The target is a nuclear transport factor 2 family protein from Rhodobacterales.

Target sequence: MQTLPALEQTLWRRETRFDRALMEATFAPDFFEFGRSGRRYTRAELIFDKAQASDIPATLHRLTVTPLSDRLALVTYISELRCDPPEWANRASLWDISSGRWQLRFHQGTPCEALHD

Starting minibinder sequence: MEERLRELAEATEELVAAAREEGFPERDREQLRRDLERVQRAARAGDNRGAREALAQFRRFIIGTFDVSSPLNKYILAVLRALGAIEQAVNAS

Here is the predicted structure of the unmutated complex.
Amino acid sequence: MQTLPALEQTLWRRETRFDRALMEATFAPDFFEFGRSGRRYTRAELIFDKAQASDIPATLHRLTVTPLSDRLALVTYISELRCDPPEWANRASLWDISSGRWQLRFHQGTPCEALHD
Amino acid sequence: MEERLRELAEATEELVAAAREEGFPERDREQLRRDLERVQRAARAGDNRGAREALAQFRRFIIGTFDVSSPLNKYILAVLRALGAIEQAVNAS
């Protein structure tokens, strides 16, 4: 079983994010997302094929796993999309192991200011 | 500068076409073109303050309308990269 930090990273890698079978297994049946744009996305809208693949030049900062119960965990971080200039967003993912494996139930991005030293 | 403006224009038109294919409303597609024109006008006029304002407005529209996790991912990234290149040139002048 992959760790939650490793599972979260699969959402940001070209090789895993655009693997239909892997995302079908990773997204819970009722998964939905609030994108950093404010748009709501359904599960079906976020299942892609390899033909749609592109690199996602992102770095995940300060990734933290917070257990909420024996079945739920919250993963939070700050995404840096490494464009020039970079794009920054707060991220939250709710993971649920009730099915016997970790599945993503909810994800939200919210624009934020860049990290300071 | 003209090379960077050409790259931005090309990336923007590719995003417009992709957004149309994905069913985005015409007003969003029209706004992409208006933001492009605003950057072009300010940069060509040598108006660095105006160009910075136009770049920031375009970036805010991109961030507020699209998501990197969407089917438009590569088109969004191309526009953001091109905006950054122009901003670097404006800031160095």

All structures and binding effects described here come from computation, not from measurement.

## Mutant 1: p.Gln88His

Predicted binding after p.Gln88His is about the same as for the starting design, our first baseline. Gln88, in binder helix 4, hydrogen bonds to target Asp84, whereas histidine finds no lasting partner. That bond appears to contribute little, and the baseline stays.

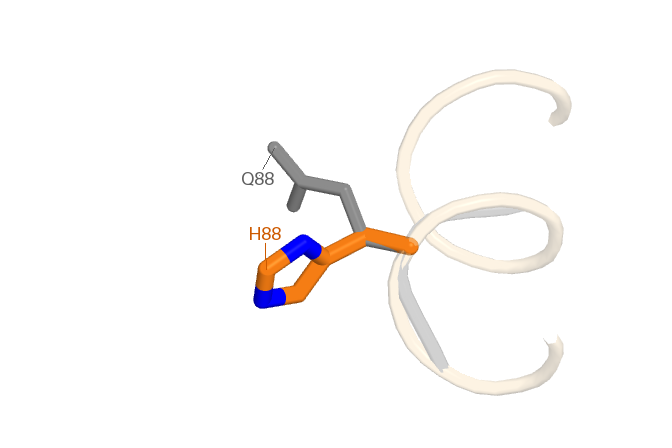
Close-up of p.Gln88His, with the old binder laid onto the new pose, the old side chain gray and the new one orange; target residues, blue elsewhere, are too distant to be drawn. Here and below, any dashes link polar atoms that lie close in one sampled model; the text follows the consensus of the predictions, so the two can differ.

## Mutant 2: p.Glu14Arg

For the p.Glu14Arg mutant, modelled affinity stays roughly level with the baseline. This charge reversal lies in binder helix 1, where neither side chain engages the target. Binder Leu77 and Leu80 lose their packing against the target, at no evident cost. The mutation is not kept.

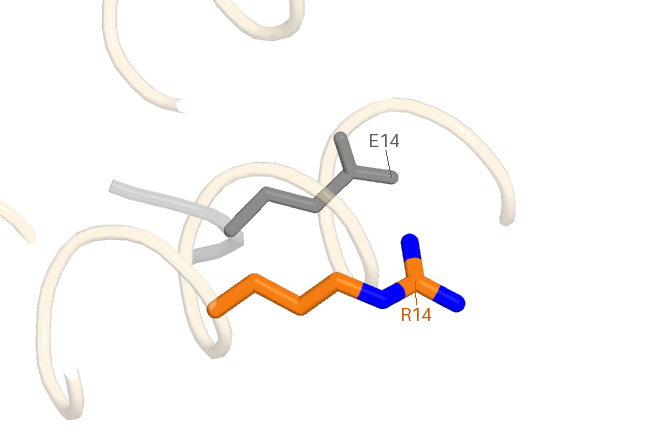
Close-up of p.Glu14Arg, with no target residue near enough to draw.

## Mutant 3: p.Ile63Phe

The predicted effect of p.Ile63Phe on affinity is beneficial. In binder helix 3, isoleucine rests against target Glu87. Phenylalanine keeps that contact, reaches target Cys83 and hydrogen bonds through its backbone to target Arg36. The broad ring probably covers this surface better, outweighing the loss of contacts from binder Ser69 to target Glu33 and from binder Leu77 to target Leu81. This mutant becomes the baseline.

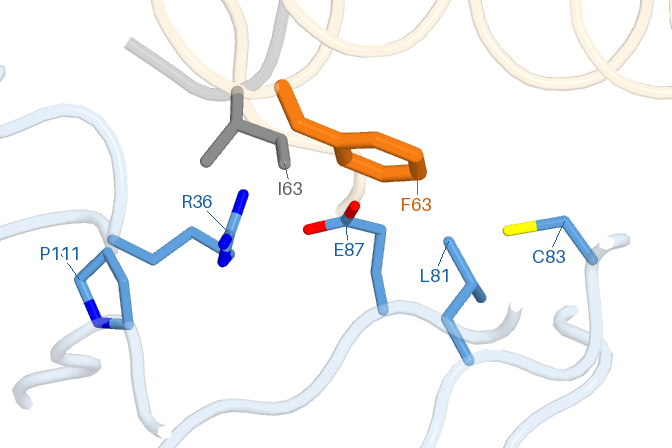
The p.Ile63Phe site with target Arg36, Leu81, Cys83, Glu87 and Pro111.

## Mutant 4: p.Ser69Arg

Relative to the baseline, p.Ser69Arg is expected to be highly beneficial for binding. Serine, in the binder loop between helices 3 and 4, only grazes the target. Arginine forms a salt bridge with target Glu33, lies against Trp12, Ile56 and His107, and hydrogen bonds to His107. Its backbone also bonds to target Arg17.

A long side chain with a positive tip seems to suit this mixed nonpolar and acidic site, despite the like charges of target Arg17 and Arg91 nearby. The pose also shifts, bringing binder Val68 against target Trp12 and binder Pro71 against target Phe18 and Gln52, so some of the gain may be indirect. Arg69 is carried forward.

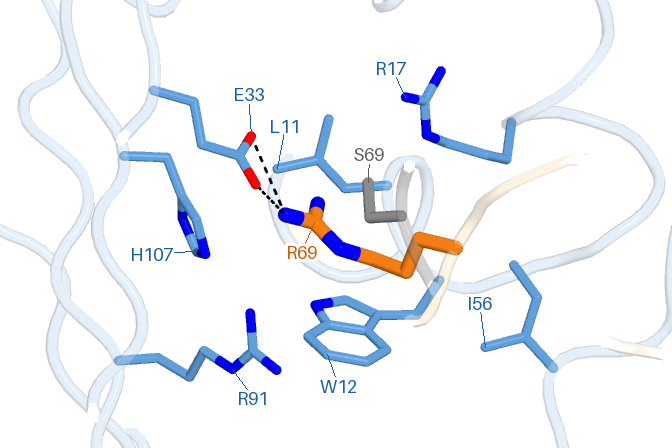
The p.Ser69Arg site with target Leu11, Trp12, Arg17, Glu33, Ile56, Arg91 and His107.

## Mutant 5: p.Glu87Arg

Computed binding after p.Glu87Arg is stronger. The glutamate in binder helix 4 has no stable contact, while arginine makes a salt bridge with target Asp84 and a hydrogen bond to its backbone. Complementing that negative charge is the likely benefit. In addition, binder Arg59 gains hydrogen bonds to the backbone of target Pro85 and Pro86, and binder Phe63 reaches target Leu81. Arg87 joins the baseline.

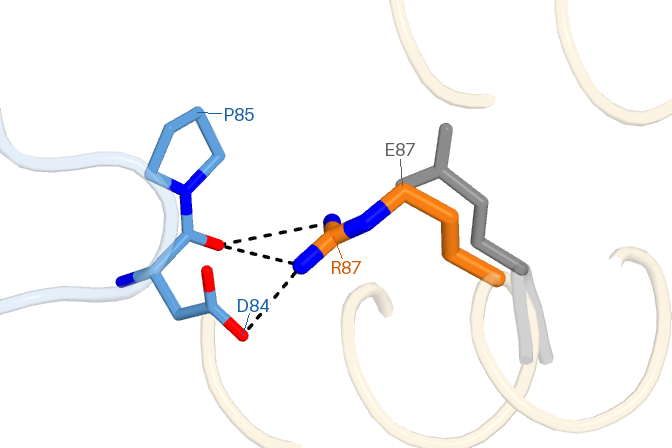
The p.Glu87Arg site with target Asp84 and Pro85.

## Mutant 6: p.Arg87Gln

For the p.Arg87Gln mutant, predicted affinity falls. Glutamine is polar but shorter and uncharged, and it keeps neither the salt bridge nor the hydrogen bond with target Asp84. Renewed packing of binder Leu77 against target Leu81 does not compensate. This supports a role for charge and reach at binder position 87, where arginine stays.

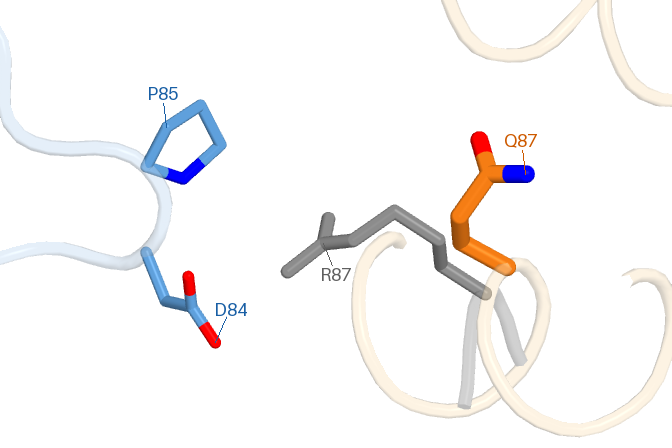
The p.Arg87Gln site with target Asp84 and Pro85.

## Mutant 7: p.Arg59Lys and p.Asp67Glu

The modelled effect of p.Arg59Lys with p.Asp67Glu on affinity is severely detrimental. In binder helix 3, lysine retains the contacts with target Pro85 but loses the bond to the Pro86 backbone. In the binder loop, glutamate preserves aspartate's hydrogen bonds to target Arg36, Ser37 and Tyr41, but its longer side chain brings negative charge close to target Glu33. Both the repulsion and the lost bond may matter, and this pair cannot separate them. Neither mutation is kept.

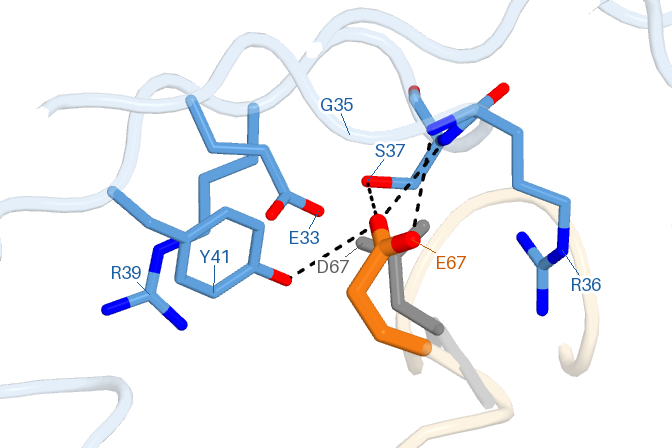
The p.Asp67Glu site with target Glu33, Gly35, Arg36, Ser37, Arg39 and Tyr41.

## Mutant 8: p.Ser70Gly and p.Leu77Met

Together, p.Ser70Gly and p.Leu77Met are predicted to benefit binding. Glycine reduces the binder loop's packing against target Phe48 at position 70 to a light touch. In helix 4, the flexible methionine keeps leucine's contact with target Pro57 and adds Ser54. Nearby, binder Asn73 gains contacts with target Phe18 and the Ser54 backbone, while binder Arg69 and Pro71 give up some of theirs. A more pliable loop, better helix packing or both could explain the gain. Both mutations enter the baseline.

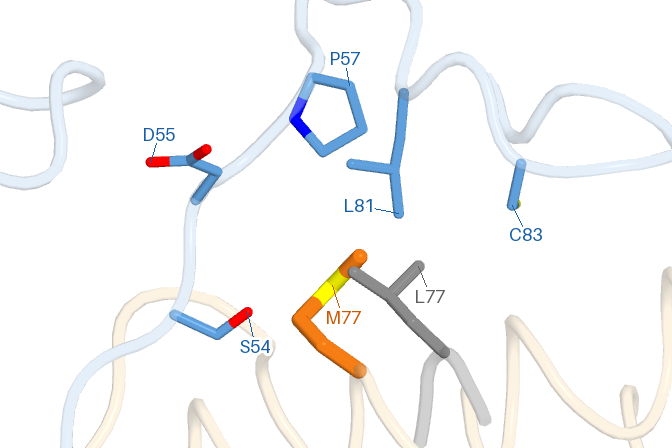
The p.Leu77Met site with target Ser54, Asp55, Pro57, Leu81 and Cys83.

## Mutant 9: p.Gly70Thr and p.Pro71Lys

Binding after p.Gly70Thr and p.Pro71Lys is computed to be about the same. In the binder loop, threonine meets target Tyr41 and Phe48, while lysine keeps proline's contact with Phe48 and adds Gln52. However, binder Arg69 stops packing against target His107, and binder Asn73 exchanges partners. The gains and losses may cancel, and the baseline is unchanged.

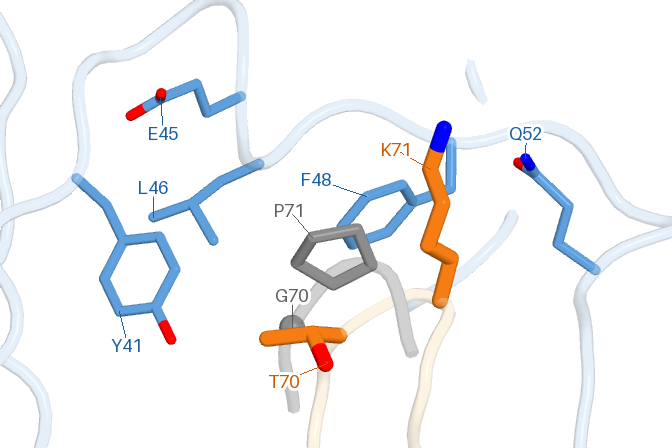
The p.Gly70Thr and p.Pro71Lys sites with target Tyr41, Glu45, Leu46, Phe48 and Gln52.

## Mutant 10: p.Phe24Ala and p.Phe63His

With p.Phe24Ala and p.Phe63His, expected affinity stays about level. Alanine removes a binder loop contact with target Arg39. Histidine retains the backbone bond to target Arg36 and the packing against target Glu87, but lacks phenylalanine's wider coverage. Binder Arg59 also loses its hydrogen bonds, while binder Leu80 gains contact with target Cys83. Perhaps another flat ring suffices at position 63, though the contacts do not explain why so much loss is tolerated. Neither mutation is adopted.

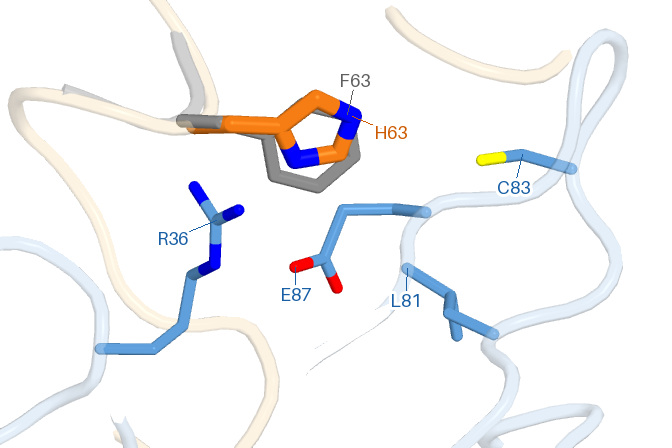
The p.Phe63His site with target Arg36, Leu81, Cys83 and Glu87.

## Mutant 11: p.Lys74Arg

No appreciable effect on affinity is expected from p.Lys74Arg. At this position in binder helix 4, both long, positive side chains lie against target Gln52 and Ala53. Arginine finds no acidic partner here, which may be why it offers no advantage. Lys74 remains.

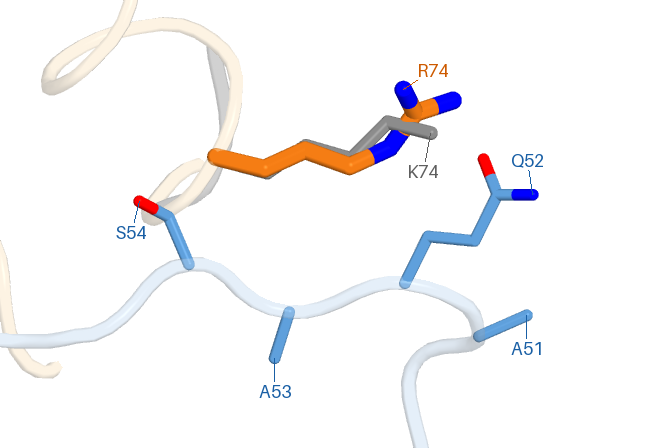
The p.Lys74Arg site with target Ala51, Gln52, Ala53 and Ser54.

## Mutant 12: p.Asp67Asn

Relative to the baseline, p.Asp67Asn is predicted to be neutral for binding. The binder's aspartate hydrogen bonds to the backbone of target Arg36 and Ser37 and to the Ser37 and Tyr41 side chains. Asparagine gives up this network but stays against Tyr41 and bonds to target Glu33, as its amide can donate a hydrogen bond. That bond and a new salt bridge between binder Glu22 and target Lys50 may offset the loss. Asp67 is retained.

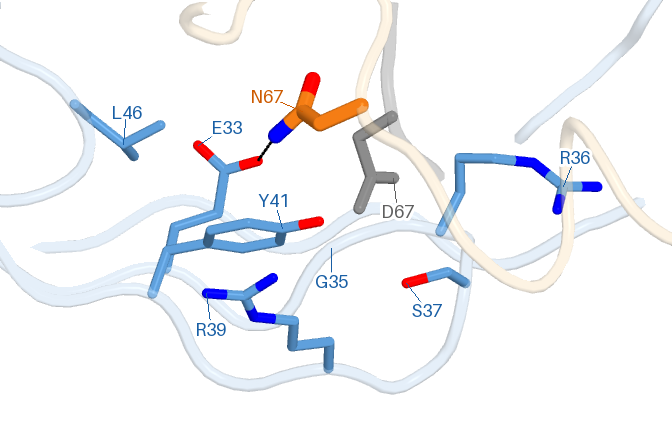
The p.Asp67Asn site with target Glu33, Gly35, Arg36, Ser37, Arg39, Tyr41 and Leu46.

## Mutant 13: p.Lys74Pro

Modelled binding after p.Lys74Pro is essentially the same. Proline keeps lysine's contacts with target Gln52 and Ala53 and adds Lys50, while binder Arg81 loses its hydrogen bond to target Ser54. Proline often disrupts helices, but this position lies near the start of helix 4, where it is probably easier to accommodate. The baseline stands.

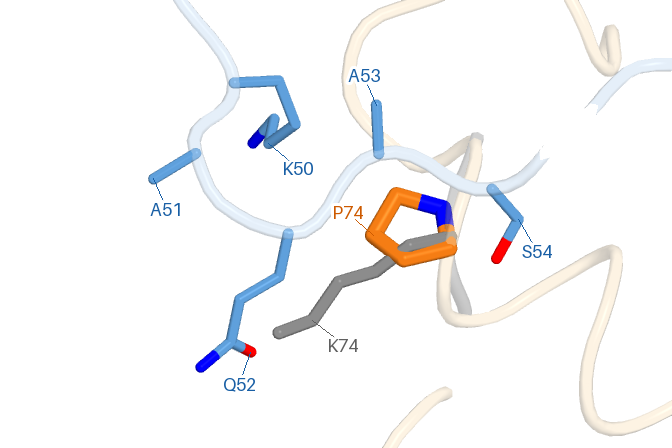
The p.Lys74Pro site with target Lys50, Ala51, Gln52, Ala53 and Ser54.

## Mutant 14: p.Gly70Phe and p.Met77Ser

For the mutant with p.Gly70Phe and p.Met77Ser, computed affinity falls sharply. Phenylalanine in the binder loop gains contacts with target Tyr41, Leu46 and Phe48, but the short serine in helix 4 loses methionine's hold on target Ser54 and Pro57. Binder Arg69 also loses its backbone bond to target Arg17 and its packing against His107. Crowding in the loop, lost helix packing or both may be responsible. Both mutations are set aside.

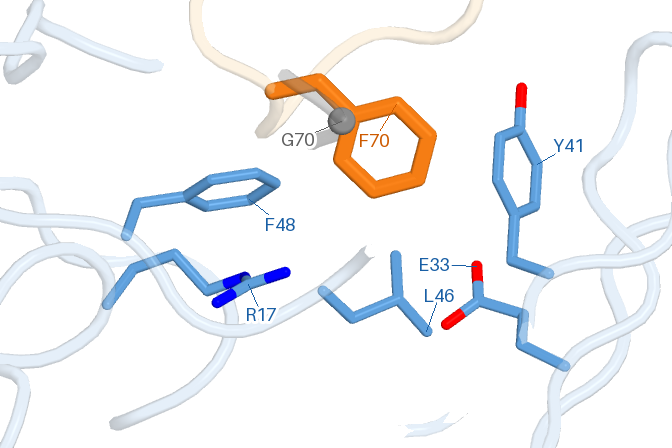
The p.Gly70Phe site with target Arg17, Glu33, Tyr41, Leu46 and Phe48.

## Mutant 15: p.Asp67Asn and p.Gly70Arg

The predicted effect of p.Asp67Asn with p.Gly70Arg on affinity is strongly detrimental. Binder Asn67 makes the same contacts as in mutant 12, where it is neutral alone, so suspicion falls on Arg70 or the combination. Where glycine only brushes the surface, arginine presses against target Tyr41 and Phe48 and bonds to the Glu45 backbone, but also approaches the positive target Arg39. Repulsion and bulk plausibly outweigh the added contacts. The pair is not carried forward.

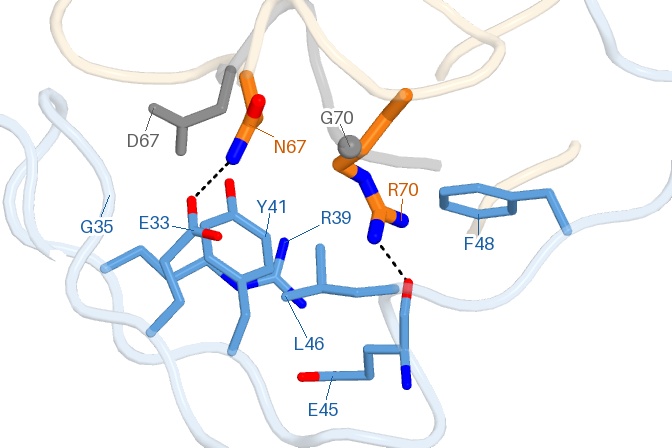
The p.Asp67Asn and p.Gly70Arg sites with target Glu33, Gly35, Arg39, Tyr41, Glu45, Leu46 and Phe48.

## Mutant 16: p.Arg59Leu

Compared with the baseline, p.Arg59Leu is expected to be detrimental to binding. Leucine in binder helix 3 still touches target Pro85, but its side chain cannot donate arginine's hydrogen bonds to the Pro85 and Pro86 backbone. Binder Phe63 also loses some packing, and binder Gln88 its bond to target Asp84. Because mutant 10 tolerates losing the Arg59 bonds, the cost may reflect these changes together. Arg59 stays.

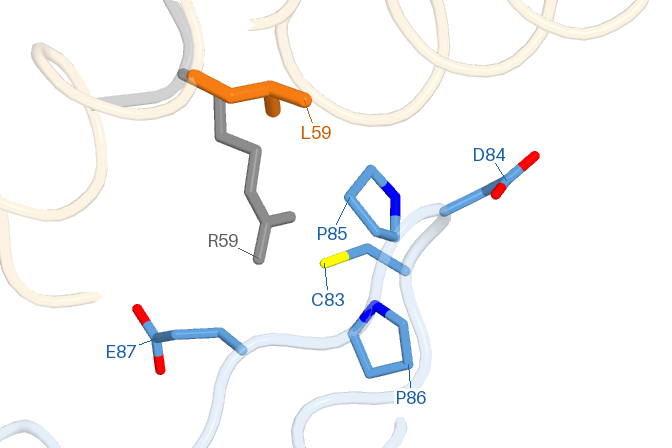
The p.Arg59Leu site with target Cys83, Asp84, Pro85, Pro86 and Glu87.

## What the target asks of a binder

The best design overall is mutant 8, which carries p.Ile63Phe, p.Ser69Arg, p.Ser70Gly, p.Leu77Met and p.Glu87Arg. Its interface is modelled with confidence, and its predicted binding is far better than that of the start.

Final sequence: MEERLRELAEATEELVAAAREEGFPERDREQLRRDLERVQRAARAGDNRGAREALAQFRRFIFGTFDVRGPLNKYIMAVLRALGAIRQAVNAS

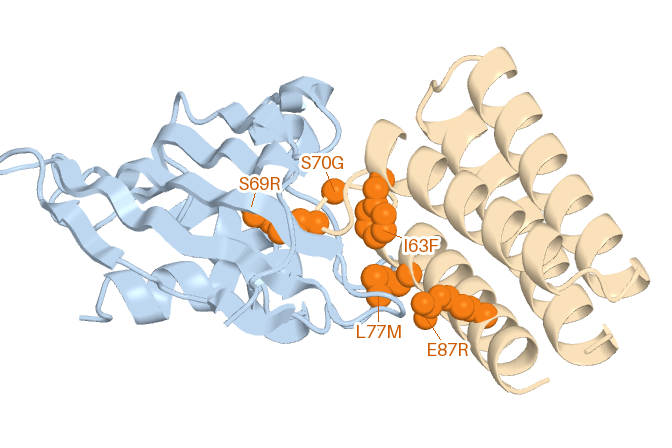
The whole final complex, with the target pale blue, the binder pale orange and side chains that differ from the start as orange spheres.

Above all, the predictions favor arginine at binder position 69, pairing with target Glu33 and lying against Trp12 and His107. They also favor arginine at binder position 87 for target Asp84, arginine at 59 for the backbone of target Pro85 and Pro86, and an aromatic ring at 63 beside target Cys83 and Glu87. Binder Gly70 and Met77 are supported as a pair, with methionine covering target Ser54 and Pro57. Binder position 67 accepts a short polar side chain, either aspartate or asparagine, and positions 14, 74 and 88 tolerate the replacements tried.

The predictions argue against glutamine or glutamate at binder position 87 and leucine at 59. On the less certain evidence of double mutants, they also discourage bulky side chains at 70, especially a positive one near target Arg39, a small polar residue at 77, and a longer acid at 67 that approaches target Glu33.